The binder covers a largely hydrophobic stretch of helix, and the edge of a nearby strand, on a DUF6686 family protein from Persicobacter. All structures and binding effects here are computed, and none was measured.

Target: MCQHRSLYKSDGLHIGQCRQCNKISIQYLNLMFNFSKSAYFQFTEELSALNFKDHAYRLQDQQARIVLRTADQNFSYHLTETELHDLQQACQQAKLLVEAQTLIASA

Starting binder: GIYRFKGKLKKGYYVEMAFEYDPDYDDPSLDIEIYNPDDKLVVDKYYDKDDFTEKEIEAYKKMEYLNEILN

Computed backbone of the complex, before any changes:
């Protein structure tokens, strides 16, 4: 019975927070990852530190991509610069909302 | 009634929030806007009735009630 409050929503990317357990979920390209609040903040900081130009690689198709590892070593995302930027922005916006809601609740 | 809140976040970000509740229709709504240190809007989030639990509505109503009495 975990109902989520939406923190960010776009095509292929949804970030929500469970209203019961306060865990944050990222649903990205048909995979879902669940985080404690602290793990989510750490993930967002690490994600924000990624520099596409420093770590991008190219396959035969000529479009540069960066590897984003997940918590499961068998799965990684291979993102274009635009996809990485969009994910970074979404995760930061969701983090700000969590911080804002905490501030509002303490007022 | 309308409850409004403004507050500071870390690193110079700040939030402006407005909660409205229409008791005739049991119709809550919440707008949250967050700005960066350069005063640029970076988060603009809207929640309607389908996005609230009863506990969340009651929490915001308590804030709205106090605001109406004091203002």

The binder's sheet lies against the target's L96, L97, A100, L103 and I104, while its fourth strand, following loop and helix reach the target's R5, S6 and R19. Each mutant is made from, and compared with, the baseline, the best design so far.

## Mutant 1

Binder G7, in the first strand, grazes the target's L103. Should I expect G to W at position 7 to change binding?

Prediction: Yes, much for the worse. No reliable pose emerges, perhaps because the large ring has no room.

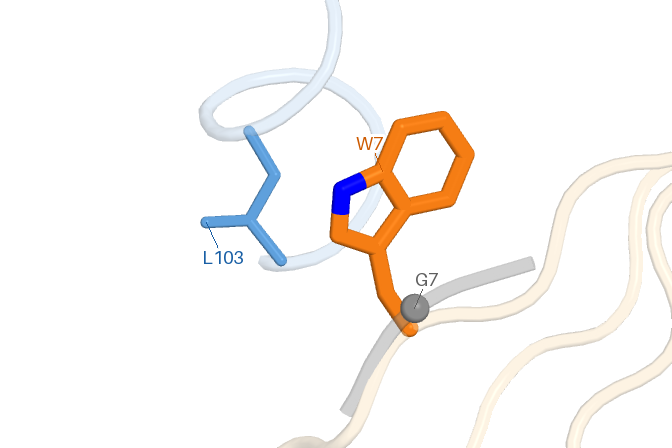
G to W at position 7 beside target L103, with old side chains gray, new ones orange and target residues blue. Only one of the repeated predictions is pictured each time, with dashes for its possible hydrogen bonds; some don't hold up in repeat predictions, and the text doesn't count them.

## Mutant 2

Binder G7 skims target L103, M17 and I32 rest against target I104 and L97 respectively, and D51's backbone hydrogen-bonds to target R19. Is combining G to Y at position 7, M to K at 17, I to R at 32 and D to P at 51 an upgrade?

Prediction: No, a large downgrade, without a dependable pose. Charges facing the hydrophobic helix are plausible culprits, though none is isolated.

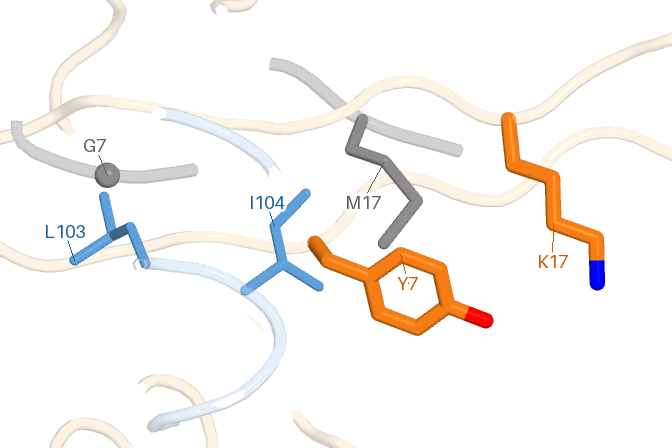
M to K at position 17 and G to Y at 7, overlaid on the earlier pose, near target L103 and I104.

## Mutant 3

Binder D51, in the loop, hydrogen-bonds through its backbone to target R19. With D to E at position 51, would the modelled grip be firmer?

Prediction: Yes, much firmer, and this becomes the baseline. E51's backbone bonds to target R5, while binder F52 and E54 bond to R19. The longer side chain may reseat the loop, outweighing lost contacts with target S6 and L103.

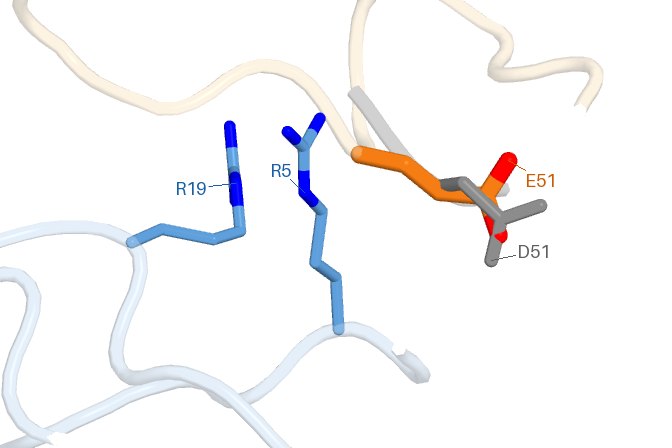
D to E at position 51, with target R5 and R19.

## Mutant 4

Binder Y47, in the fourth strand, lies against target R5 and hydrogen-bonds to S6's backbone. Should I expect Y to W at position 47 to leave binding intact?

Prediction: No, it worsens sharply. W47 keeps R5 but loses the S6 bond, and binder E54 leaves target R19 and Q20. The larger ring may fit poorly among these neighbours.

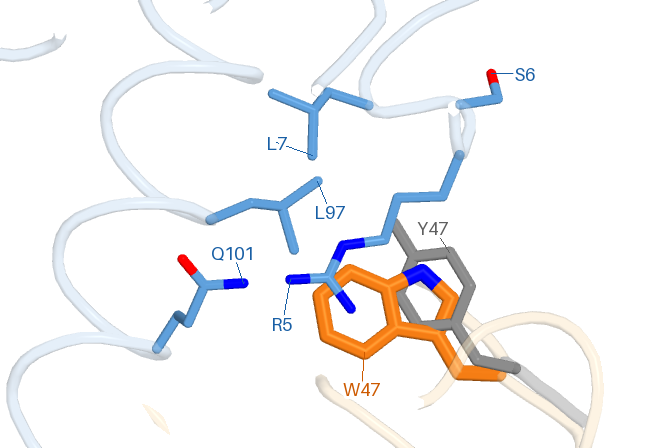
Y to W at position 47, with target R5, S6, L7, L97 and Q101.

## Mutant 5

Binder L9 touches target E99 and L103, V42 brushes Q93 and L96, V43 covers Q93, L96 and L97, and Y47 holds R5 and S6. Is combining L to K at position 9, V to K at 42, V to T at 43 and Y to E at 47 an upgrade?

Prediction: No, a steep downgrade, with no credible pose. Together, these polar replacements probably remove too much hydrophobic surface.

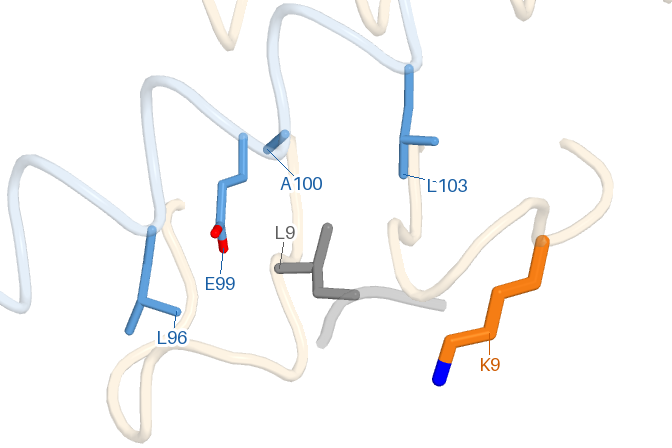
L to K at position 9, overlaid on the earlier pose, with target L96, E99, A100 and L103.

## Mutant 6

In the binder's sheet, V15 meets target A100 and L103, and I34 meets L96 and L97. In its helix, E54 contacts target R19 and Q20, and M63 grazes A107. Would V to I at position 15, I to L at 34, E to D at 54 and M to Y at 63 tighten the modelled hold?

Prediction: No, it loosens greatly. Most contacts persist and Y63 settles against A107, but L34 loses target L97 and binder V43 loses L96. Shape may matter even among similar side chains.

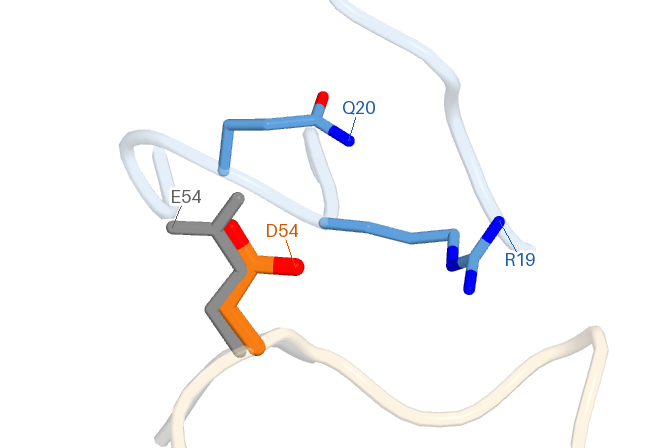
E to D at position 54, with target R19 and Q20.

## Mutant 7

Binder K45, in the fourth strand, hydrogen-bonds to target L7's backbone and touches L97. Should I expect K to H at position 45 to change binding?

Prediction: Yes, greatly for the worse. H45 bonds to S6's backbone instead and touches L7 and L97, while binder E54 leaves target R19 and Q20. With gains elsewhere too, the contacts do not clearly explain the drop.

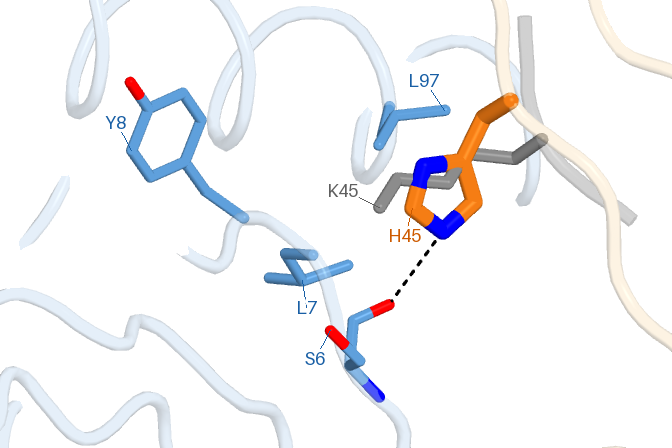
K to H at position 45, with target S6, L7, Y8 and L97.

## Mutant 8

Binder M17, in the second strand, spans target A100, L103 and I104. Is M to P at position 17 an upgrade?

Prediction: No, a major downgrade. P17 reaches only I104. Proline is short and lacks a backbone NH, so it probably also disturbs the sheet.

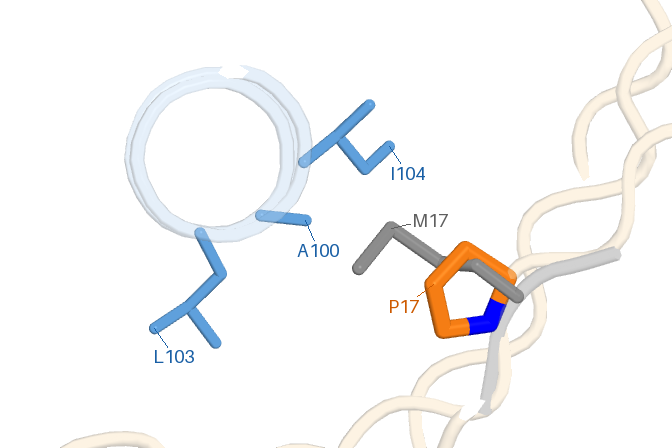
M to P at position 17, with target A100, L103 and I104.

## Mutant 9

Binder Y13 rests on target L96, V43 covers Q93, L96 and L97, and L30 and K55 skim I104 and N22 respectively. Would Y to K at position 13, L to Y at 30, V to G at 43 and K to L at 55 strengthen the computed grip?

Prediction: No, it is far weaker, with no trustworthy pose. Uncovering target L96 may contribute.

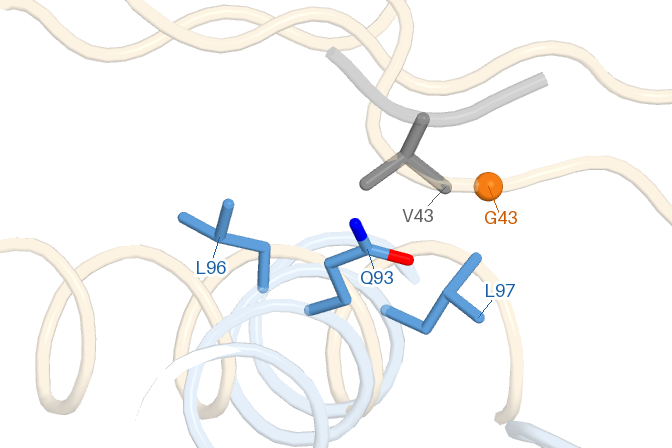
V to G at position 43, overlaid on the earlier pose, with target Q93, L96 and L97.

## Mutant 10

Binder K45 contacts target L7 and L97, Y47 holds R5 and S6, F52's backbone bonds to R19, and E56 salt-bridges R5 and touches I104. Should I expect K to H at position 45, Y to W at 47, F to M at 52 and E to D at 56 to change binding?

Prediction: Yes, for the better, giving a new baseline. H45 and W47 both hydrogen-bond to target S6's backbone, W47 and D56 reach Q101, and M52 and D56 keep their bonds to R19 and R5. Since H45 and W47 each fare badly alone, the gain probably depends on the combination.

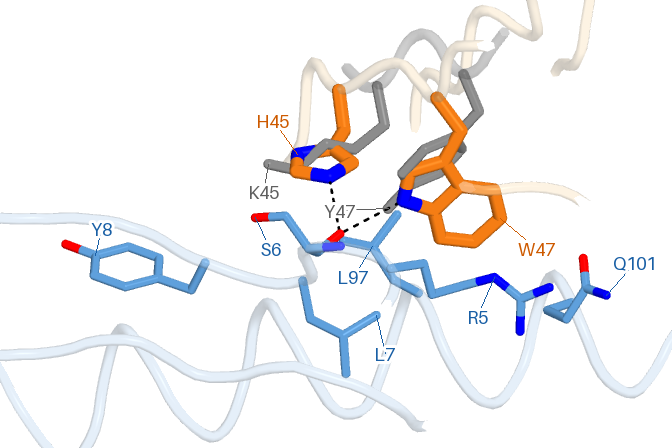
Y to W at position 47 and K to H at 45, with target R5, S6, L7, Y8, L97 and Q101.

## Mutant 11

Binder M17 touches target A100 and I104, V43 covers Q93, L96 and L97, E51 holds R5 and S6, and L70 grazes L103. Is combining M to L at position 17, V to L at 43, E to I at 51 and L to N at 70 an upgrade?

Prediction: No, a large downgrade, without a reliable pose. Altered packing or losing the acid near R5 could be responsible.

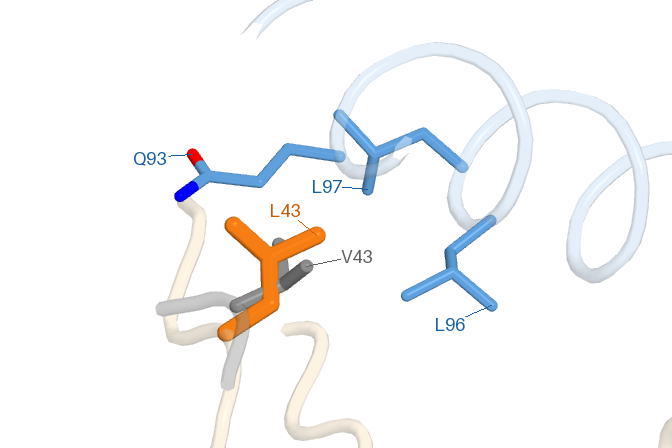
V to L at position 43, with target Q93, L96 and L97.

## Mutant 12

Binder Y13 meets target L96, V42 brushes Q93 and L96, E51 holds R5 and S6, and D56 bonds to R5 and Q101. Would Y to Q at position 13, V to T at 42, E to Y at 51 and D to G at 56 make the modelled hold firmer?

Prediction: No, far looser, and the pose is uncertain. Removing both acids beside the positively charged R5 is one likely cost.

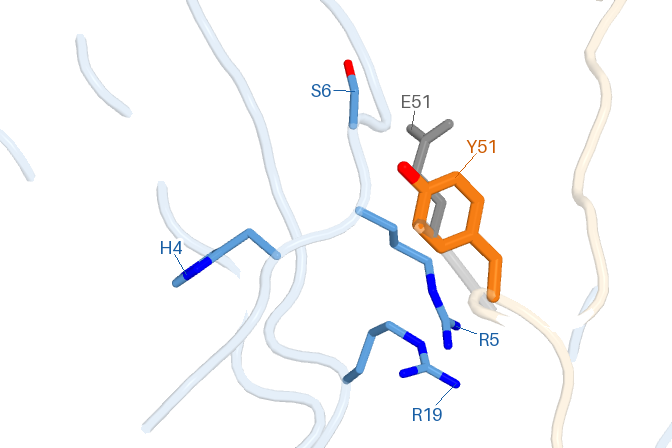
E to Y at position 51, with target H4, R5, S6 and R19.

## Mutant 13

Binder K10 skims target E99, V15 touches A100, I34 meets L96 and L97, and E51 holds R5 and S6. Should I expect K to R at position 10, V to K at 15, I to M at 34 and E to W at 51 to leave binding intact?

Prediction: No, it deteriorates badly, leaving no convincing pose. A lysine facing the nonpolar A100 is one suspect.

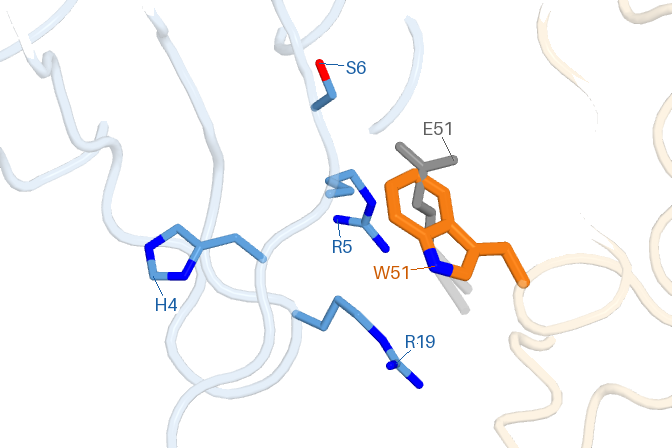
E to W at position 51, overlaid on the earlier pose, with target H4, R5, S6 and R19.

## Mutant 14

Binder V43, in the fourth strand, covers target Q93, L96 and L97. Is V to A at position 43 an upgrade?

Prediction: No, a downgrade. A43 makes no lasting contact, presumably because a single methyl cannot reach the helix.

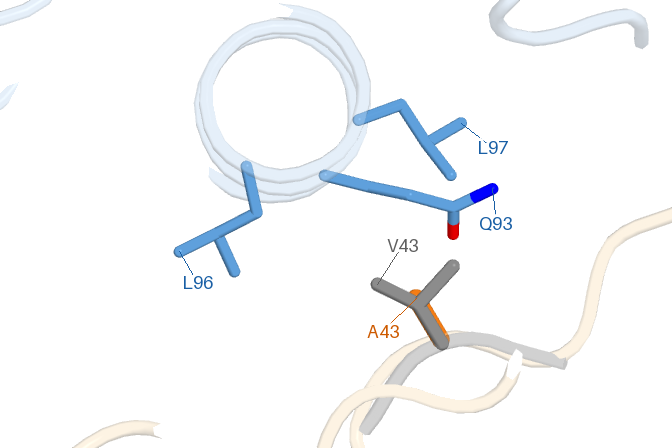
V to A at position 43, with target Q93, L96 and L97.

## Mutant 15

Binder I34, in the third strand, sits against target L96 and L97. With I to F at position 34, would the computed grip be firmer?

Prediction: No, much weaker, with no dependable pose. The rigid ring probably fits poorly where isoleucine nestles.

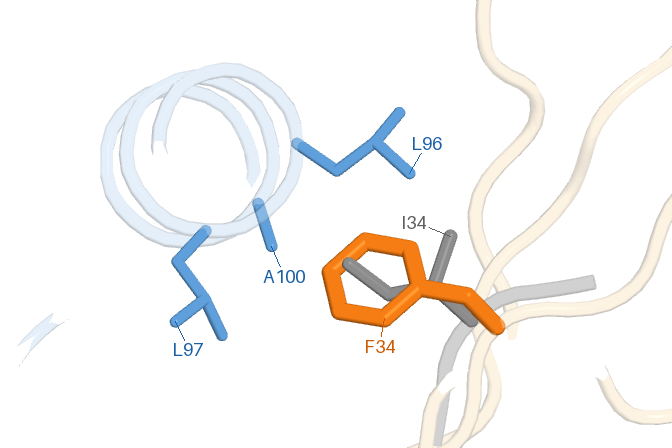
I to F at position 34, with target L96, L97 and A100.

## Mutant 16

Binder K10 skims target E99, M17 touches A100 and I104, V42 brushes Q93 and L96, and E51 holds R5 and S6. Should I expect K to N at position 10, M to W at 17, V to H at 42 and E to W at 51 to change binding?

Prediction: Yes, much for the worse. N10 and H42 hydrogen-bond to target E99 and Q92, and W51 contacts H4, R5 and R19. But W17 loses A100, and binder F5 and I32 leave the target's helix. The new bonds apparently cannot replace that packing.

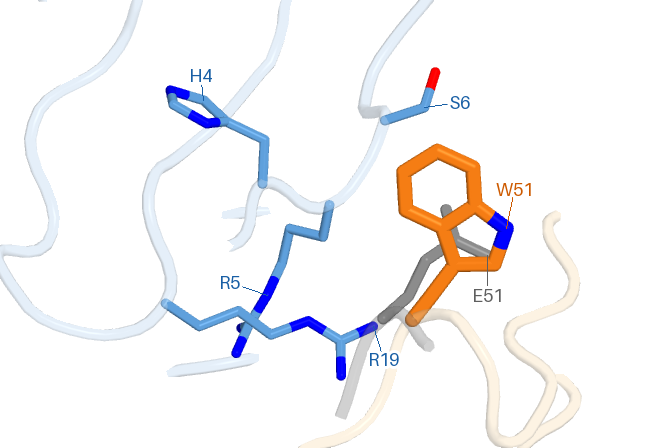
E to W at position 51, with target H4, R5, S6 and R19.

## What the target wants

The best design is mutant 10, which carries E51 forward and adds H45, W47, M52 and D56. Its interface is confidently modelled, and its predicted binding is far better than the starting binder's.

Final binder: GIYRFKGKLKKGYYVEMAFEYDPDYDDPSLDIEIYNPDDKLVVDHYWDKDEMTEKDIEAYKKMEYLNEILN

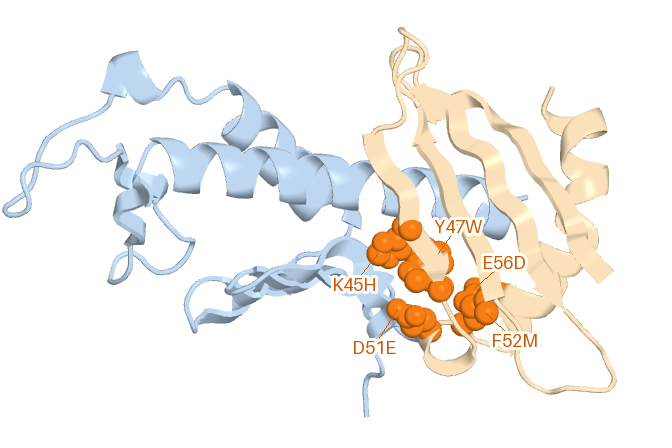
The final complex, with the target pale blue, the binder pale orange and side chains that differ from the start as orange spheres.

Against the target's helix, the predictions favor well-fitted hydrophobic side chains: binder F5, L9, Y13, V15, M17, I32, I34 and V43, backed by Y60, M63 and L66. Around the target's R5, S6, R19 and Q101, they favor acids at binder positions 51 and 56, a loop offering backbone hydrogen bonds, and H45 and W47 alongside M52 and D56.

They argue against tryptophan at binder position 7, proline at 17, phenylalanine at 34, alanine at 43, and introducing H45 or W47 alone. Charges facing the hydrophobic patch also look unfavorable, though these appear only alongside other mutations.